# Nanobody variants against a DUF655 domain-containing protein

Our target was a DUF655 domain-containing protein.

Target sequence: MSDTESGDDGEPAVVLDFLPHGKSEDDRPQYQKQPLAYAMGTEDFRLYEIVVGEETDVTFGDRIDVHSTDFDRVSVVEYDDLPSGAQSELDYAVEDLVEAEAGRFVDFYNEAQPITLRLHQLNLLPGIGKKLRNSILDERKRKPFESFEELEERVSGLHNPKEVLVERILEELSEDDLKYSRFVRREDQS

Starting nanobody, numbered sequentially along the chain: QVQLVETGGGLVQPGGSLRLSCTASGFKFNHRRMNWVRQAPGKGLEWLSGITGLRGNAYYADSVKGRFTISRDNAKNTLYLQMNSLQPDDTAVYFCARERRSVSEEREYYWGQGTQVTVSS

Backbone model:
């Protein structure tokens, strides 16, 4: 029965906002406006505008598959394209995701690699310079980190390593001129 | 362009209090970690305090812990430093600072122009 287990082609996202009456700045008559949802991809942090079918039940905070046949149209959008409500919710959505998938994000600290001779992926994080980076590298060589609490306990001078990641992800989402983007996948970025 | 403008400095007697403000523009303030540093006469820069953007977690140097309180108002794009129990050796120019985006292992900062705090009788 392998057919029932071959469905790994979904693209998971979390709903940031739902506008059942469309955008307020849309001048068209109400009967021509379709319900809109805004979502963040959980794997690559892509942002979506979704035209939702009238019979589809979509709620703030839902985890969805952006390829669902219940959606009439799915468009990739940028941070500045989000309505203000969705922009506000993005902060909490990133934090909740990092908390819910803590192992994945702790593994960034375990697996981060050099970028150039003078720049490491760890240096992309706010407050992490050469000395603190080297402390993280030394401690992870001794034993991989298993939690954010362990990370903070073992690495002197690293405070709130979870929030450090959240800050970086939000910077990558909201700034379109970063030279390096580690978490947010932009179009054509490798 | 990033702009940071400090205000609230002045002359105060030993034991007194001052509240510094820093108004930020040209970036998305609520996502950014912010810092206060000072430079006393004839001395280098001394980091005093930092505060994270999302949760507002505050960190302090031992020299000011318990006397200074950092805070932020993201709706007004403003950073604060409440300074209590001021002593003559707190006399310095106080700067608001934000880290630059990293392109190397060296940490670079945007600085304000600073505000003078003088503690003397």
């Amino acid at each position: 029965m392998s057919d029932t287990e071959s469905g790994d082609d979904g693209e998971p996202a979390v709903v940031l906002d739902f506008l059942p009456h469309g955008k307020s700045e849309d001048d068209r008559p109400q009967y021509q406006k379709q319900p809109l949802a805004y979502a963040m991809g959980t794997e690559d942090f892509r942002l979506y505008e979704i035209v939702v079918g009238e019979e589809t039940d979509v709620t703030f905070g839902d985890r969805i598959d952006v390829h669902s046949t219940d959606f009439d149209r799915v468009s990739v959008v940028e941070y500045d394209d989000l309505p203000s409500g969705a922009q506000s919710e993005l902060d909490y959505a990133v934090e909740d995701l990092v908390e819910a998938e803590a192992g994945r994000f702790v593994d960034f600290y375990n697996e981060a690699q050099p970028i150039t001779l003078r720049l490491h992926q760890l240096n992309l994080l706010p407050g992490i310079g050469k000395k603190l980076r080297n402390s993280i590298l030394d401690e992870r060589k001794r034993k991989p980190f298993e939690s954010f609490e362990e990370l903070e306990e073992r690495v002197s001078g690293l405070h709130n390593p979870k929030e450090v990641l959240v800050e970086r992800i939000l910077e990558e989402l909201s700034e379109d001129d970063l030279k390096y983007s580690r978490f947010v996948r932009r179009e054509d970025q490798s | 362009q990033v702009q940071l403008v400090e205000t609230g400095g002045g002359l105060v007697q030993p034991g007194g209090s001052l509240r510094l403000s820093c108004t930020a523009s040209g970036f998305k303030f609520n996502h950014r970690r912010m810092n206060w540093v000072r430079q006393a006469p004839g001395k280098g820069l001394e980091w005093l305090s930092g505060i994270t953007g999302l949760r507002g977690n505050a960190y302090y140097a031992d020299s000011v812990k318990g006397r200074f309180t950092i805070s932020r108002d993201n709706a007004k794009n403003t950073l604060y430093l409440q300074m209590n129990s001021l002593q003559p050796d707190d006399t310095a120019v106080y700067f608001c600072a934000r880290e630059r985006r990293s392109v190397s292992e060296e940490r670079e900062y945007y600085w304000g122009q600073g505000t003078q705090v003088t503690v003397s009788s």

None of these binders was made or assayed, so every structure and binding effect here is a prediction.

## 1. S to D at position 104

The first design changed S to D at position 104, in the binder's CDR3, and it ranked lower than the start. The serine had only grazed the target's R118, L119 and N123. With R118 nearby, you might have expected an acid to fit, but the aspartate could not be placed reliably, and the contacts left the loss unexplained.

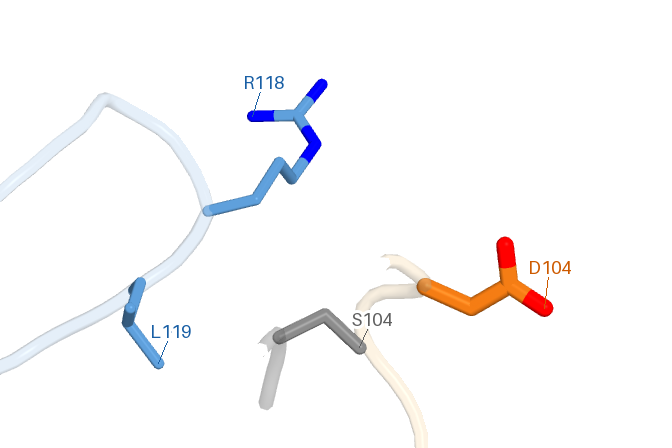
S to D at position 104, overlaid on the earlier pose, with the old side chain gray, the new one orange and target R118 and L119 blue. In every panel, a dashed line is a polar contact in that particular model; the text counts only contacts that most of the models share.

## 2. Y to T at position 59, R to N at position 107

Changing Y to T at position 59 in CDR2 and R to N at position 107 in CDR3 put this design behind in the prediction. Y59 had rested against target H159 and hydrogen-bonded to N160. Binder R107 had bonded to the backbone of target N123 and lain along I128 and G129. Neither replacement had a dependable modelled position. Perhaps the shorter side chains fell out of reach, though we could not divide the blame.

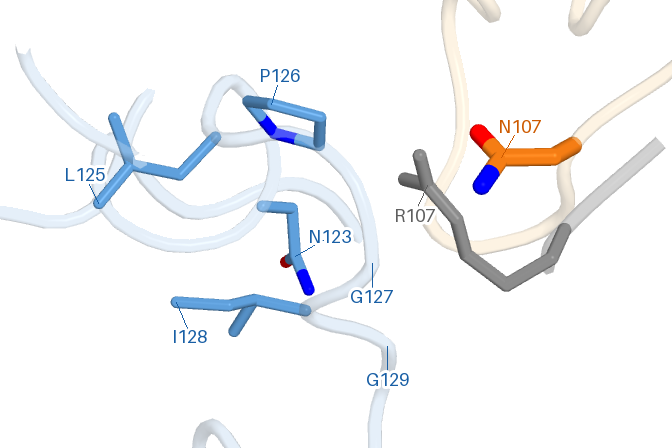
R to N at position 107, with target N123 and L125 through G129.

## 3. S to E at position 102

Next came S to E at position 102 in CDR3, which ranked far higher and became the running best. The serine had offered a hydrogen bond to the backbone of target N123. The glutamate instead settled against L124, L178 and Y180, formed a salt bridge with R168, and hydrogen-bonded to the backbone of K179 and Y180.

A positive charge beside backbone amides makes a natural home for a carboxylate. That apparently outweighed losses next door, where binder R101 gave up salt bridges to target E175 and D177.

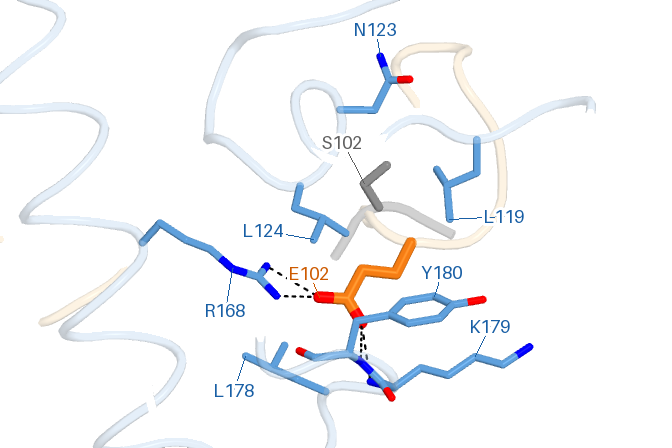
S to E at position 102, with target N123, L124, R168 and L178 through Y180.

## 4. E to L at position 102

Changing E to L at position 102 was expected to reduce affinity sharply. Leucine might seem suited to the target's L124, L178 and Y180, but it found no well-defined placement. Its side chain could supply neither the salt bridge nor the hydrogen bonds, suggesting that greasy contact alone was insufficient here.

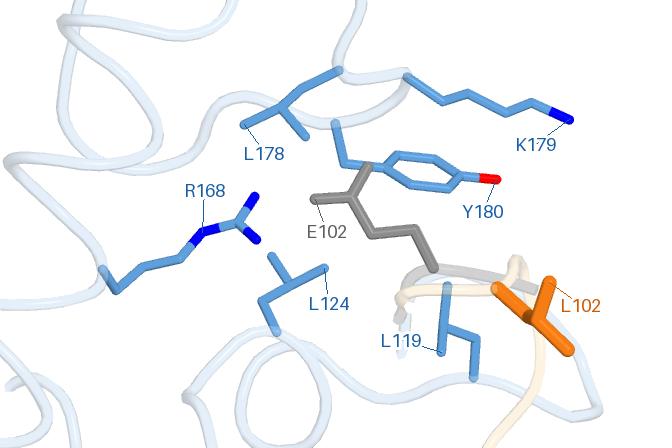
E to L at position 102, with target L124, R168, L178 and Y180.

## 5. H to Y at position 31, R to S at position 101

This design combined H to Y at position 31 in CDR1 with R to S at position 101 in CDR3, and it came out about level. The tyrosine kept the histidine's contact with target Y79 and L170 but lost its hydrogen bonds to D91 and S174. The serine gave up the arginine's salt bridge to target E171 and its contacts with L124 through P126, while removing a positive charge close to R168. Losses and relief may have cancelled. Neither change was carried forward.

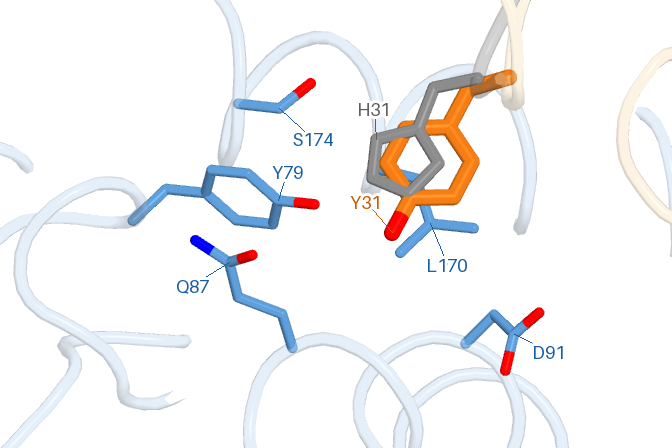
H to Y at position 31, with target Y79, D91, L170 and S174.

## 6. E to W at position 99, S to W at position 104

Two CDR3 changes, E to W at position 99 and S to W at position 104, gave a design far inferior by the score. E99 had touched target P126 and hydrogen-bonded to the backbone of G127, whereas binder S104 had merely brushed the surface. Neither tryptophan could be positioned with confidence. The lost bond, the added bulk or both could have been responsible.

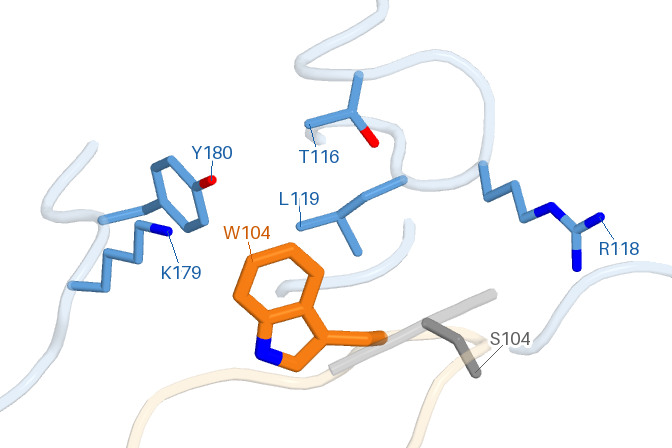
S to W at position 104, with target T116, R118, L119, K179 and Y180.

## 7. N to R at position 30

With N to R at position 30 in CDR1, the design came out ahead in the prediction. The asparagine had made no lasting contact. The arginine reached target D91 for a salt bridge and hydrogen-bonded to Y79 and the backbone of Q87. Its length and charge seemed to put an idle position to work, and R30 joined E102 in the running best.

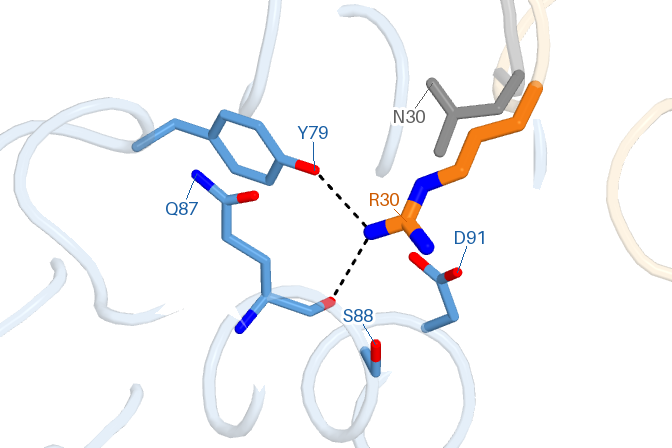
N to R at position 30, with target Y79, Q87, S88 and D91.

## 8. K to T at position 28, L to F at position 54

Pairing K to T at position 28 in CDR1 with L to F at position 54 in CDR2 was expected to enhance affinity. The threonine lost the lysine's salt bridge to target D80 and contact with Y79, but added a hydrogen bond to E175. The phenylalanine kept the leucine's contacts with target D91 and E95 and also reached Y92, a plausible partner for an aromatic ring. Either change could have supplied the gain, and both entered the running best.

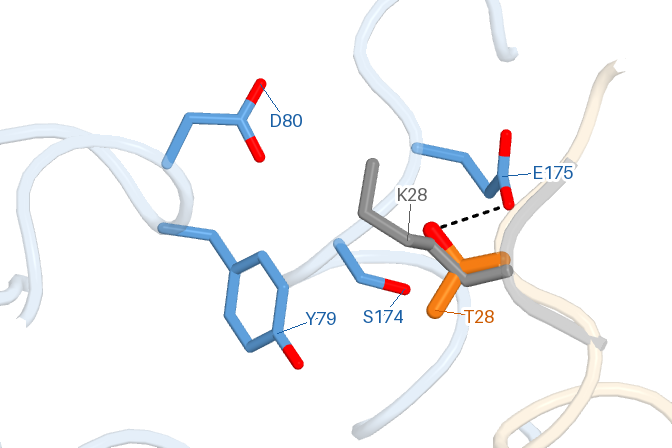
K to T at position 28, with target Y79, D80, S174 and E175.

## 9. E to R at position 99

A charge reversal, E to R at position 99, ranked lower. The arginine only skimmed target G127, losing the glutamate's hydrogen bond there and its contact with P126. A backbone amide needs an acceptor, which arginine's side chain lacks, and that probably contributed.

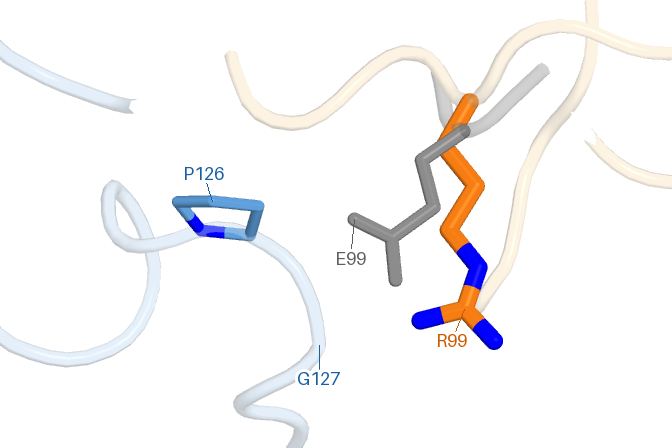
E to R at position 99, with target P126 and G127.

## 10. R to K at position 32, R to L at position 55

The design with R to K at position 32 in CDR1 and R to L at position 55 in CDR2 fell behind in the prediction. The lysine preserved the salt bridge to target E171. The leucine contacted target E163 but forfeited the arginine's bridge to E95. That loss was the likelier cause, although neither change was tried alone.

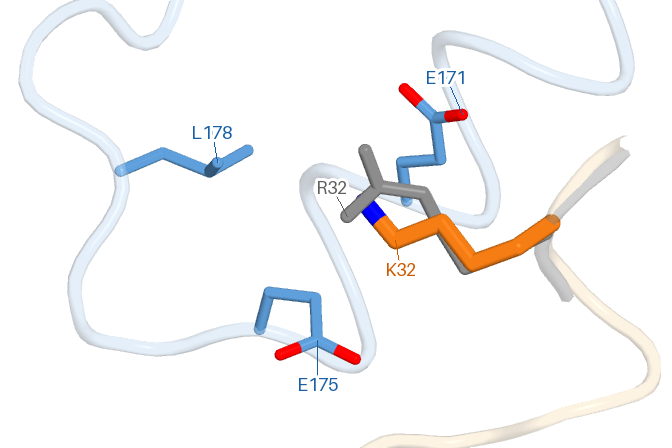
R to K at position 32, with target E171, E175 and L178.

## 11. E to D at position 102

Shortening E to D at position 102 left the ranking essentially unchanged. The aspartate lost contact with target L178 but kept the R168 salt bridge and the bonds to the K179 and Y180 backbone. The carboxylate thus seemed to matter more than the length. The running best kept E102.

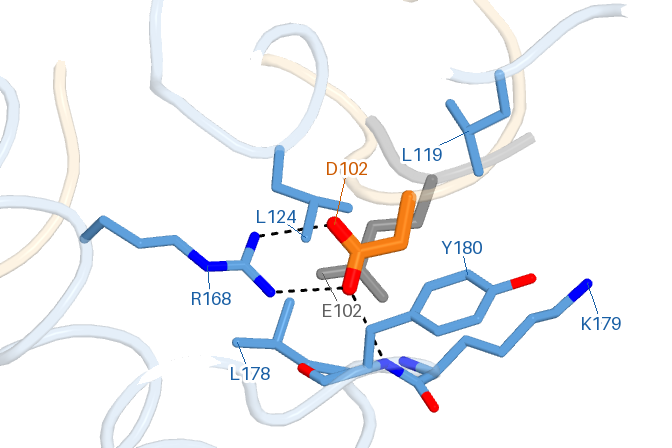
E to D at position 102, with target L124, R168 and L178 through Y180.

## 12. E to T at position 99

Changing E to T at position 99 proved inferior by the score. The threonine made no sustained contact, and binder E105 and R107 also lost some of theirs. Threonine can accept a hydrogen bond, but it was presumably too short to reach target G127.

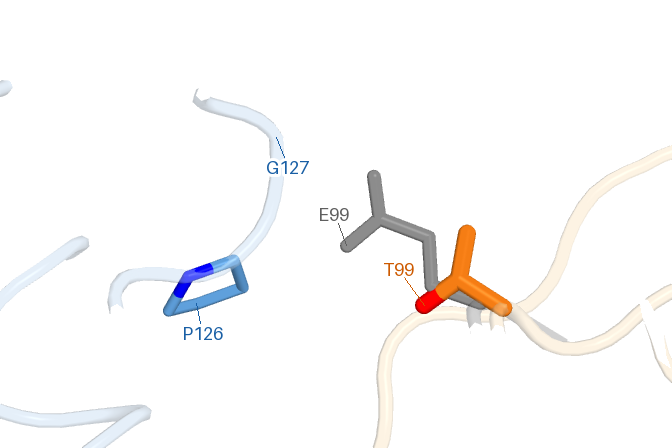
E to T at position 99, with target P126 and G127.

## 13. F to I at position 54, E to Q at position 102

Together, F to I at position 54 and E to Q at position 102 ranked lower. The isoleucine traded target Y92 and E95 for L170. The glutamine, similar to glutamate in shape but neutral, lost the salt bridge and backbone bonds and sat only loosely in the site. This fitted a need for charge at position 102, though the isoleucine may have shared the blame.

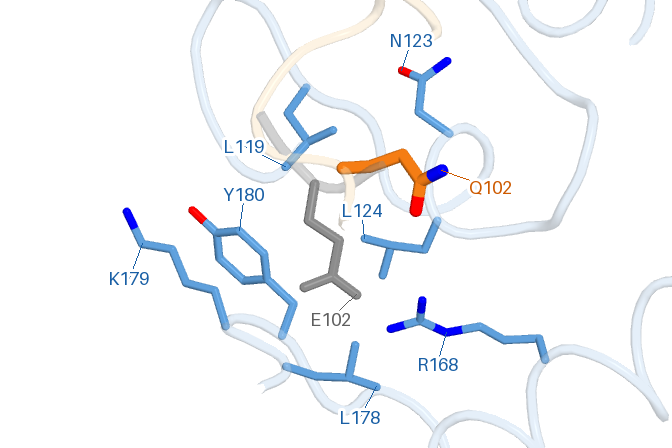
E to Q at position 102, with target L124, R168, K179 and Y180.

## 14. Y to E at position 59

With Y to E at position 59, the design roughly tied the running best and was not retained. The tyrosine's packing against target H159 dwindled to a faint touch, and binder R32 lost its bridge to target E171. The ring appeared dispensable here.

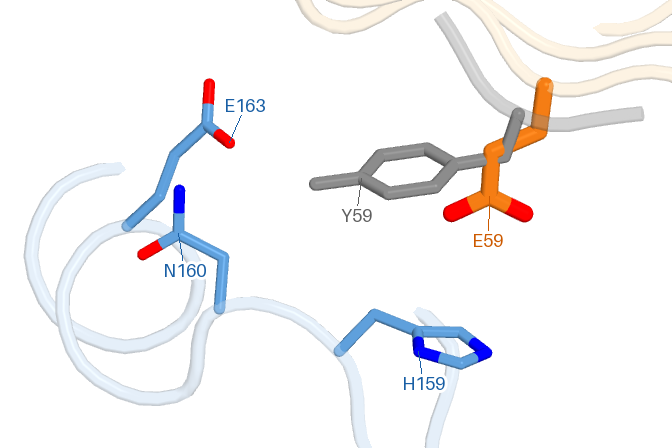
Y to E at position 59, with target H159, N160 and E163.

## 15. R to I at position 107

Changing R to I at position 107 made little predicted difference, so R107 stayed. The isoleucine lay against target G127 and G129, as the arginine had, and added I128. Surface contact seemed sufficient at this spot, even without a charge.

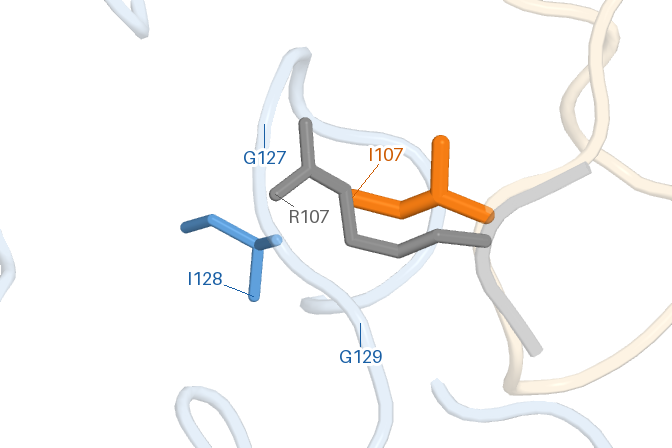
R to I at position 107, with target G127, I128 and G129.

## What the predictions favored

The best overall was design 8, which ranked far higher than the start and carried T28, R30, F54 and E102.

Final sequence: QVQLVETGGGLVQPGGSLRLSCTASGFTFRHRRMNWVRQAPGKGLEWLSGITGFRGNAYYADSVKGRFTISRDNAKNTLYLQMNSLQPDDTAVYFCARERREVSEEREYYWGQGTQVTVSS

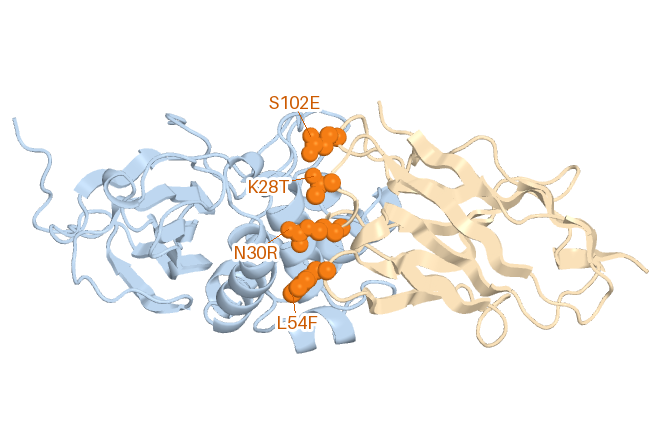
The final complex, with the target pale blue, the binder pale orange and the side chains that differ from the start as orange spheres.

So what did this target want? Above all, the predictions favored an acid, E or D, at binder position 102, facing target R168 and the backbone of K179 and Y180. They also favored glutamate at 99, reaching target G127, and arginine at 30, beside target D91. Binder T28 and F54 were favored as a pair, and R55 was probably worth keeping opposite target E95.

Position 59 tolerated glutamate and position 107 isoleucine, although threonine and asparagine there together ranked lower. The other things to avoid, by these predictions, were a neutral residue at 102, arginine or threonine at 99, aspartate at 104, and tryptophans at 99 and 104 together.